A nanobody against a glyoxalase-like protein, mutant by mutant

The surface covered by this nanobody combined a stretch of helix and loop, bearing aspartates and a histidine, with neighboring strands that offered tryptophan, leucine and glutamine. The target was a glyoxalase-like domain-containing protein from Actinomycetota. All structures and binding changes described here were computational predictions, not experimental observations.

Target sequence: MRFQIAVDAADPHRLADFWAAALGWAVEDHEPAVRAALEAGHADDTDVVTHNGRLAWSAAAAAVLPGSTREDSGRRLLFQAVPEAKAGKNRLHLDLSVGRDRLDAETERLTALGATVLYRVDEPAGFHVTLQDPEGNEFCVQ

Starting nanobody: QVQLQESGGGLVQPGGSLRLSCAASGTTSFGILVGWYRQAPGKERELVASINSDGRLRYAESVEGRFTISRDNVKNTLYLQMNSLKPEDTAMYYCRDVFNDSWGQGTQVTVSS

Computed backbone of the complex, before any changes:
Amino acid sequence: MRFQIAVDAADPHRLADFWAAALGWAVEDHEPAVRAALEAGHADDTDVVTHNGRLAWSAAAAAVLPGSTREDSGRRLLFQAVPEAKAGKNRLHLDLSVGRDRLDAETERLTALGATVLYRVDEPAGFHVTLQDPEGNEFCVQ
Amino acid sequence: QVQLQESGGGLVQPGGSLRLSCAASGTTSFGILVGWYRQAPGKERELVASINSDGRLRYAESVEGRFTISRDNVKNTLYLQMNSLKPEDTAMYYCRDVFNDSWGQGTQVTVSS
């Protein structure tokens, strides 16, 4: 069984930019598909935005591991625009494995990208930092 | 791997009504940009109606006021209510998921006396 991770978002482009940079992934290039849909009359100007110099869907964006395909589960985060704001703590979250030696440097990098640190644990039994992405989705670095 | 299945087509007299359904499977992103298209014999496939994730609707001028597109997010299903049908509405009707670049197989609508 294959799967993809979908994330509801207020701004799918902001989240796709953040998570692509955070993971060392890429923002998926939708410009050829958007142009084809516009040329065929299957989309109009209200379905499209320009983001970082490229045409994109107004309501969706994705972050992908370069070189992966839809056959590779867990290698794509799809961000979809929804009108509802986040309410409460997420029950699923990503754990980013960076190692103790890189924990502080990665935390600093992620906050520069727009994450917010919630708290840190650094004990003989384990270490991690809990953060929120730009829309308040919780994740850990460990 | 998105699959779209249309139903509800058939033969109807002018002035009649039909309701088309399109059930989507293999995606949780159905409804970002979805619509109904039709193709009459010898003609190009044309937009009938579409709905995007914000609920913005588009209708072909030839069907506006007679057709209504709607969506059931719980059932992952797109609908087209067709009222006041005319012989020129005779066509194969296709469900289209633009974001996932998928078409259904089509359902035939025939309006004749």

Residues are numbered sequentially along each chain, without an antibody numbering scheme. At the start, the binder's CDR1 loop rested Ile32 against target Gln80, and Leu33 against target Ala43 and Asp47. In CDR2, Asn52, Arg56 and Arg58 made polar contacts around target Asp44, Thr46 and Asp47. In CDR3, Val98 met target His42 and Trp57, while Phe99 lay against target Trp57, Ala60 and Leu78. Framework residues Tyr37 and Trp103 also touched target His42.

Every change was made in the binder, and each mutant was built on and compared with the reference, meaning the best design so far.

Against the target, the Ser53 to Gln mutant was predicted to perform worse than the reference. This CDR2 serine had only grazed target Ala59, and the mutant could not be placed reliably. So faint a contact did little to explain the loss.

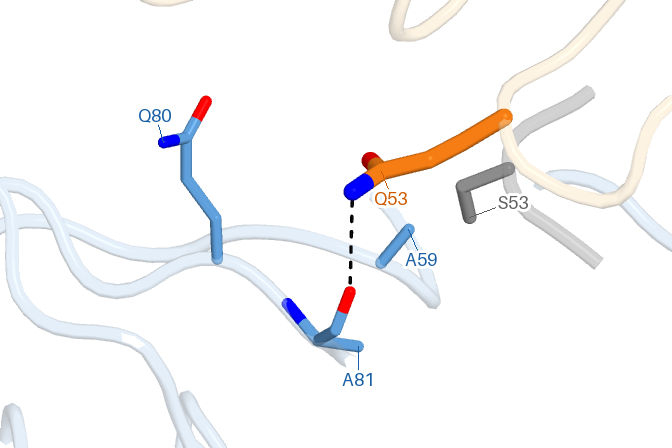
Ser53 to Gln near target Ala59, Gln80 and Ala81, with the old side chain gray, the new one orange and target residues blue. Dashes in these pictures mark polar contacts in a single prediction; the discussion ignores those that don't recur across predictions.

When Thr28 to Ser, Ile32 to Val and Leu33 to Arg were modeled together in CDR1, the complex was stabilized, and this mutant became the reference. Ser28 hydrogen-bonded to target Gln80, which threonine had only brushed, and Val32 traded Gln80 for target Asp47 and Trp57. Arg33 formed salt bridges with target Asp44 and Asp47 and a hydrogen bond to Thr46, plausibly suiting this acidic patch better than leucine had.

Elsewhere, binder Ser29 gained a hydrogen bond to target Gln80, Asn52 gained one to target Thr46, and Phe99 reached target His30. No single change could be credited.

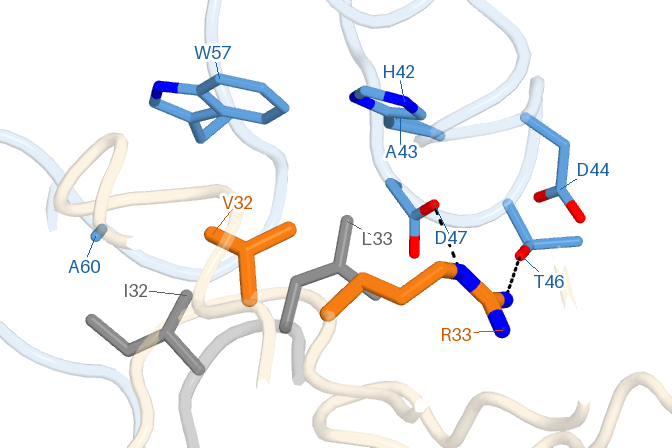
Leu33 to Arg and Ile32 to Val, with target Asp44, Thr46, Asp47 and Trp57.

Ser28 to Asp with Phe99 to Tyr likely made a far poorer binder. Ser28 had bonded to target Gln80, and Phe99 had nestled among target His30, Trp57, Ala60 and Leu78. The mutant had no dependable placement, so the effects of the new charge and the new hydroxyl could not be separated.

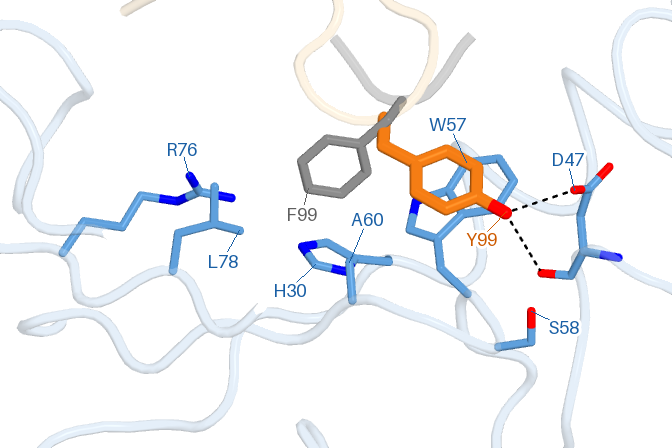
Phe99 to Tyr, with target His30, Trp57, Arg76 and Leu78.

Carrying Ser29 to Tyr, the nanobody was predicted to bind more strongly, and the change was kept. Serine's hydrogen bond to target Gln80 gave way to a ring lying against target Ala60, Leu78 and Gln80, although binder Val32 lost touch with target Asp47. Covering more of this partly nonpolar strand surface probably outweighed those losses.

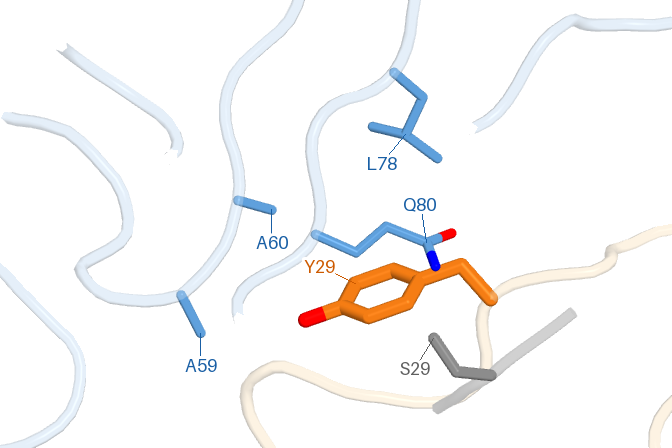
Ser29 to Tyr, with target Ala60, Leu78 and Gln80.

What Arg33 to Pro did to predicted binding was reduce it sharply. No credible complex emerged. Proline could not reproduce arginine's bonds to target Asp44, Thr46 and Asp47, and it may also have distorted the backbone.

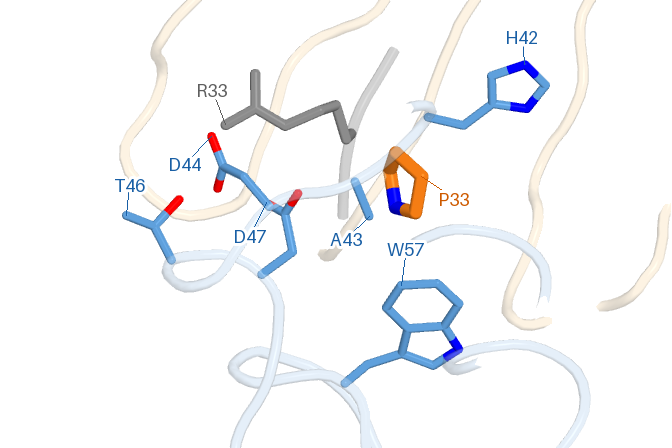
Arg33 to Pro, with target Asp44, Thr46 and Asp47.

For modeled binding, Tyr29 to Phe with Phe99 to Tyr was highly detrimental. Phe29 held none of the tyrosine's contacts, and binder Arg58 lost a hydrogen bond to the backbone of target Gly41. Tyr99 kept the phenylalanine's neighbors and even added a hydrogen bond to target Arg76, a reminder that an extra bond need not improve the whole complex.

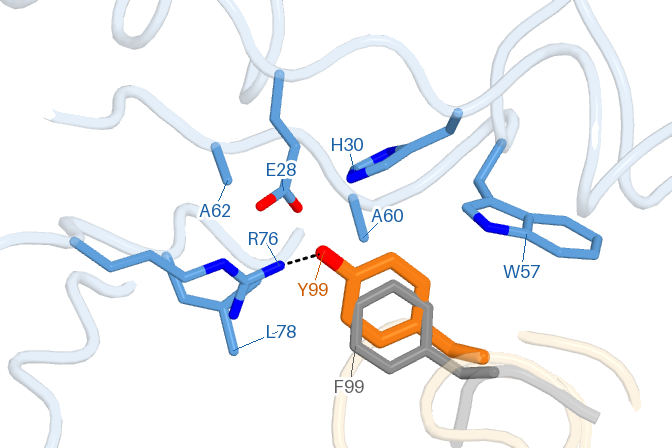
Phe99 to Tyr, with target His30, Trp57, Ala60, Arg76 and Leu78.

The mutant combining Tyr29 to Arg and Ser53 to Gly performed far worse than the reference in the calculations. Arg29 left target Ala60 and Leu78 to lie along Gln80 and Val82, and Gly53 lost the light touch on target Ala59. Binder Val32 regained target Asp47, but Asn52 lost its bond to that residue and Arg58 its bond to target Gly41, suggesting a wider shift.

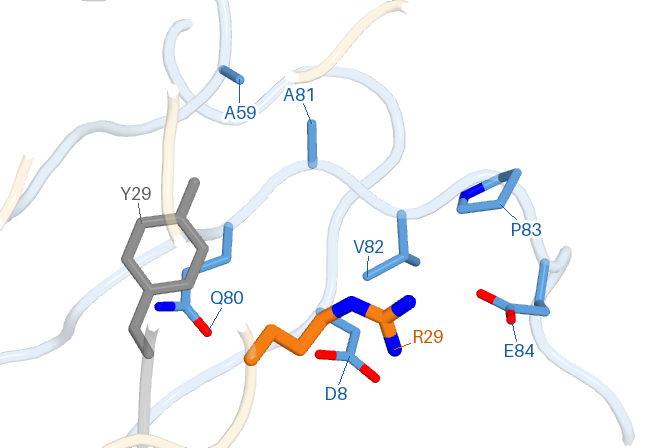
Tyr29 to Arg, with target Gln80, Val82 and Glu84.

When Tyr29 to Asp was modeled alone, the complex was destabilized. Of the tyrosine's partners, aspartate kept only target Leu78, and a new backbone hydrogen bond from binder Ser28 to target Gln80 did not compensate. A short, charged side chain was presumably a poor cover for a leucine.

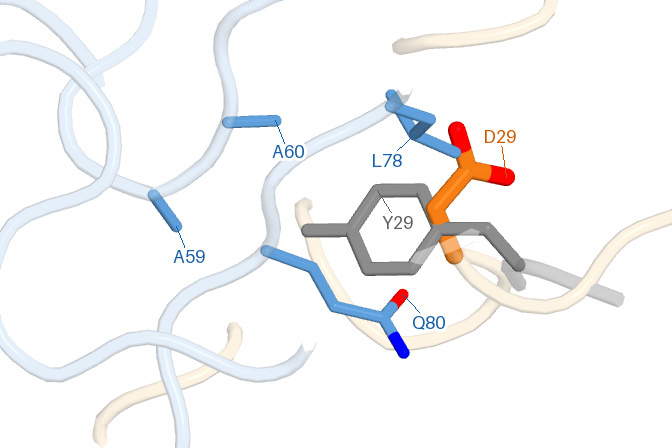
Tyr29 to Asp, with target Ala60, Leu78 and Gln80.

Asn52 to Arg likely gave a much poorer binder. Asparagine had hydrogen-bonded to target Thr46 and Asp47, whereas arginine engaged only Thr46. Binder Arg33 and Arg56 also lost their contacts with Thr46, and Arg58 its bond to target Gly41. Even beside an acidic patch, another long, positive side chain seemed to crowd its neighbors.

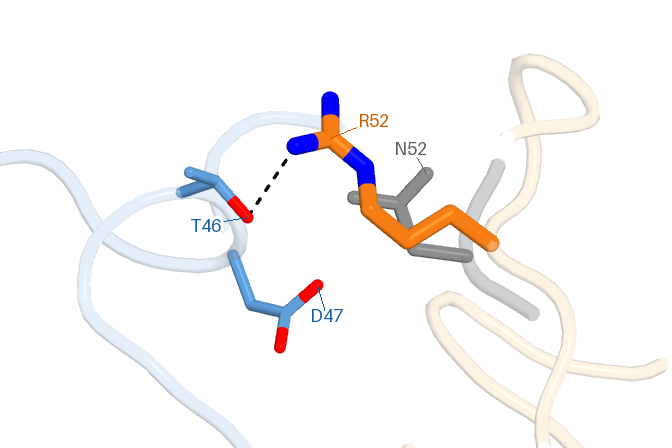
Asn52 to Arg, with target Thr46 and Asp47.

Carrying Arg33 to Gln, Arg58 to Lys and Arg96 to Gln, the nanobody was probably a far weaker binder, and its position was uncertain. Arg33 had paired with target Asp44 and Asp47, Arg58 with target Asp44 and the Gly41 backbone, and Arg96 in CDR3 had hydrogen-bonded to target His42. Losing positive charge may have mattered, though the blame could not be divided.

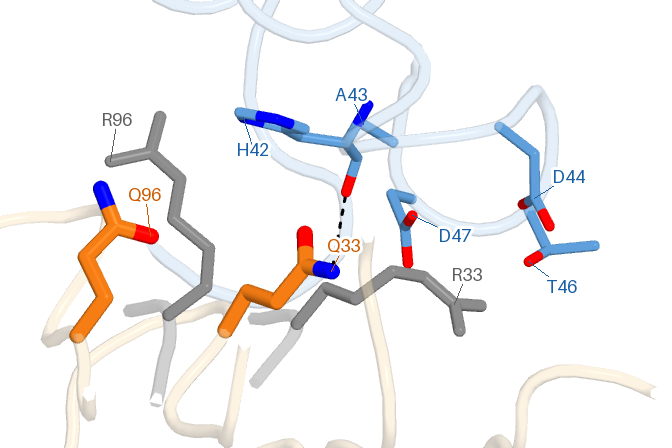
Arg33 to Gln and Arg96 to Gln, with target His42, Asp44 and Asp47.

Together, Asn52 to Phe, Ser53 to Gly and Arg58 to Asn greatly reduced predicted binding. The model found no convincing arrangement. Phenylalanine could not supply Asn52's hydrogen bonds to target Thr46 and Asp47, asparagine lacked Arg58's charge for target Asp44, and glycine may have loosened the loop.

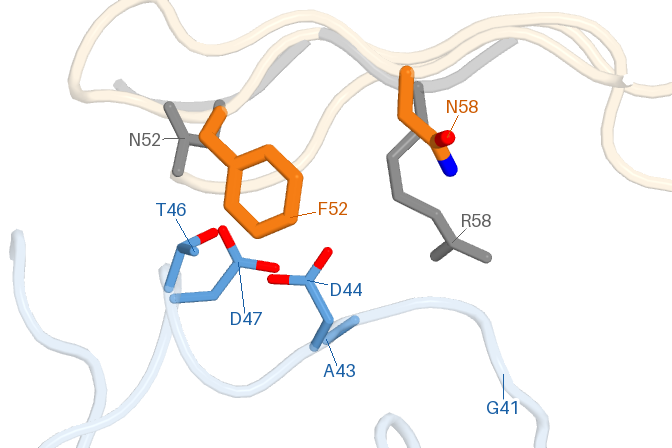
Asn52 to Phe and Arg58 to Asn, laid onto the earlier design's pose, with target Gly41, Asp44, Thr46 and Asp47.

For computed binding, Tyr29 to Asn with Phe99 to Ile was very harmful. Both original rings had leaned on target Ala60 and Leu78, and with smaller side chains in their place the nanobody found no reliable seat. Lost coverage of the strands was a plausible cause.

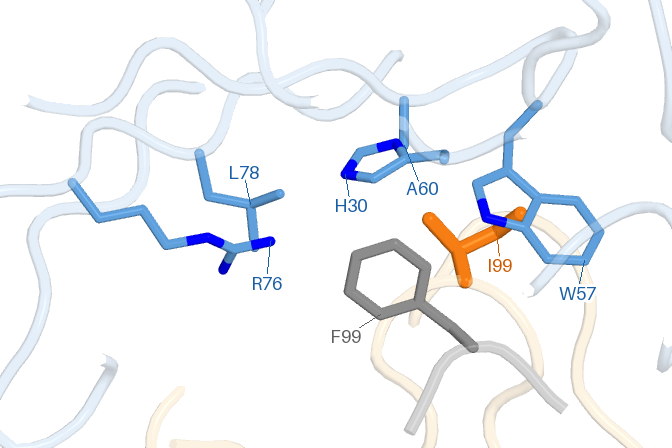
Phe99 to Ile, with target His30, Trp57, Ala60 and Leu78.

Against the target, the Arg33 to Phe mutant was expected to perform far worse than the reference. It too could not be positioned with confidence. Phenylalanine offered bulk but no charge or hydrogen bonding for target Asp44, Thr46 and Asp47, suggesting that size alone was not arginine's contribution.

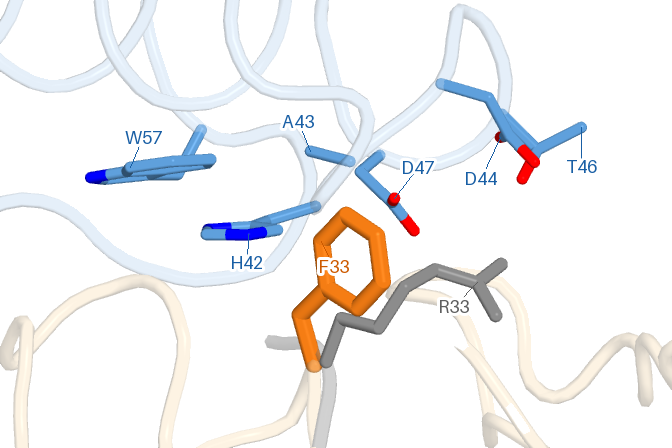
Arg33 to Phe, laid onto the earlier design's pose, with target Asp44, Thr46 and Asp47.

When Tyr29 to Ala and Arg58 to Phe were modeled, the complex was strongly destabilized. Ala29 merely skimmed target Gln80, and Phe58 made no lasting contact where arginine had bonded to target Gly41 and Asp44. Binder Trp103 also left target His42, while Val32 regained target Asp47. The interface thus seemed to loosen at both the strands and the loop.

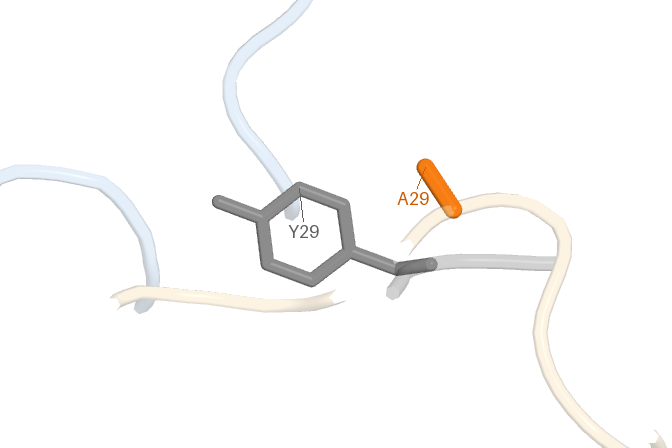
Tyr29 to Ala, with the old binder laid onto the new pose and no target residue close enough to draw.

Asp54 to Lys with Arg96 to Tyr likely made a better binder, and this mutant became the reference. Tyr96 lay against target His42 in place of arginine's hydrogen bond, and binder Tyr37 gained a hydrogen bond to the same histidine. Position 54 in CDR2 had no persistent contact before or after. Aromatic packing may have helped, as may a charge reversal facing an acidic target, but neither change was tested alone.

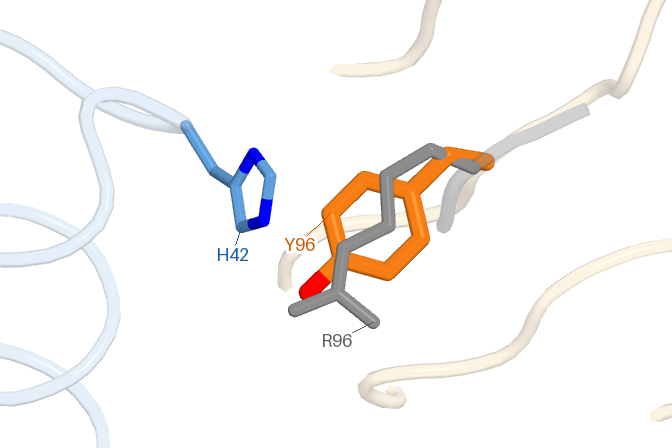
Arg96 to Tyr, with target His42.

Carrying Arg33 to Tyr, Arg58 to Ile and Val98 to Tyr, the nanobody was expected to bind far more weakly. No trustworthy complex was obtained. The changes removed Arg33's salt bridges and Arg58's bond to target Gly41, and put a large ring where valine had fitted against target His42 and Trp57.

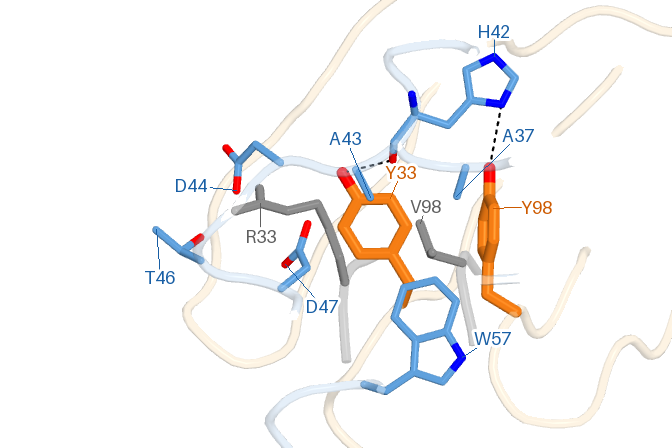
Arg33 to Tyr and Val98 to Tyr, with target His42, Asp44, Asp47 and Trp57.

What Tyr29 to Phe, Val32 to Leu and Phe99 to Ile did to modeled binding was cut it severely. Position 29 lost target Gln80, position 32 exchanged target Trp57 for a glancing touch on Ala59, and Ile99 kept only a faint contact with target Ala60. Binder Phe30 newly met target Val82 and Pro83, hinting that the nanobody had slid away from Trp57.

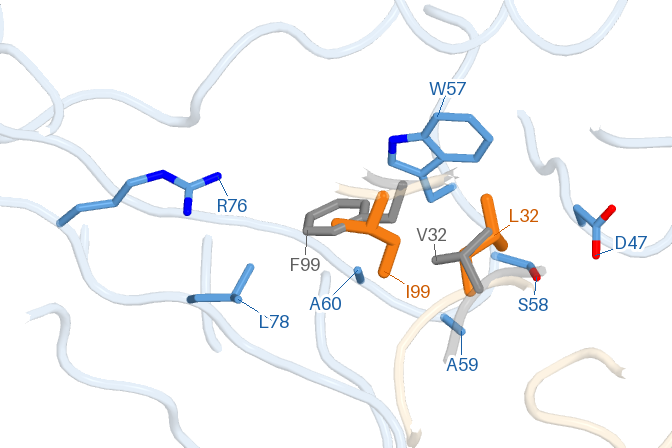
Phe99 to Ile and Val32 to Leu, with target Trp57, Ala59, Ala60 and Leu78.

For predicted binding, Arg33 to Tyr, Tyr96 to Asn and Val98 to Ile were jointly very detrimental. The mutant's placement was unresolved. It gave up the charge facing target Asp44 and Asp47 and the ring against target His42, and added bulk beside target Trp57, any of which could have contributed.

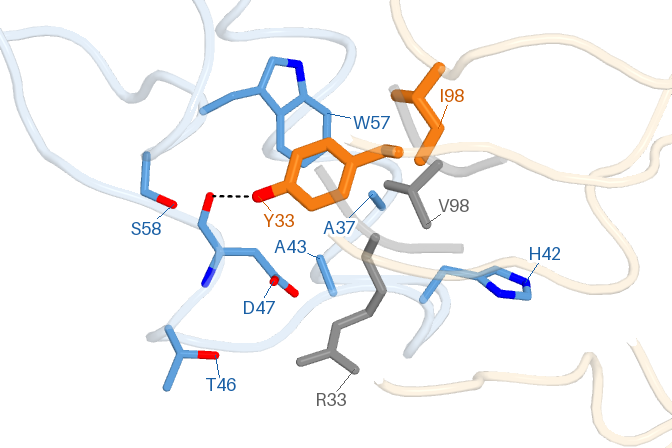
Arg33 to Tyr and Val98 to Ile, with target His42, Asp47 and Trp57.

The best design overall was therefore the reference that had acquired Lys54 and Tyr96, on top of Ser28, Tyr29, Val32 and Arg33. It was predicted to bind far better than the start, with moderate confidence in its interface.

Final nanobody: QVQLQESGGGLVQPGGSLRLSCAASGTSYFGVRVGWYRQAPGKERELVASINSKGRLRYAESVEGRFTISRDNVKNTLYLQMNSLKPEDTAMYYCYDVFNDSWGQGTQVTVSS

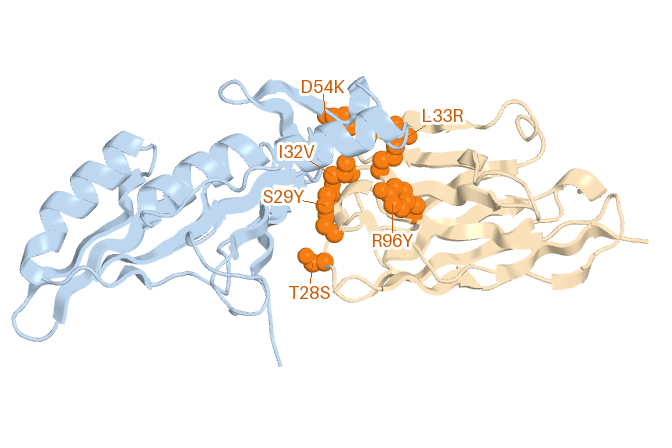
The final complex, with the target pale blue, the binder pale orange and side chains that differ from the start as orange spheres.

At the target's acidic patch of Asp44, Thr46 and Asp47, the predictions favored a long, positive Arg33 and a compact, hydrogen-bonding Asn52, with Arg56 against target Thr46 and Arg58 bonded to the target Gly41 backbone. Around target His42, they favored the aromatic Tyr37, Tyr96 and Trp103. On the strands, they favored small, nonpolar Val32 and Val98 against target Trp57, Phe99 spanning target His30, Trp57, Ala60 and Leu78, and Tyr29, which in the final model retained only target Gln80.

The clearest things to avoid, each disfavored as a lone change, were proline or phenylalanine at binder position 33, arginine at 52, aspartate at 29 and glutamine at 53. Replacing Arg58, Val98 or Phe99 also fared badly, though only in combination with other changes. Overall, the predictions favored positive charge placed precisely at the aspartates, with aromatic rings covering His42 and the neighboring strands.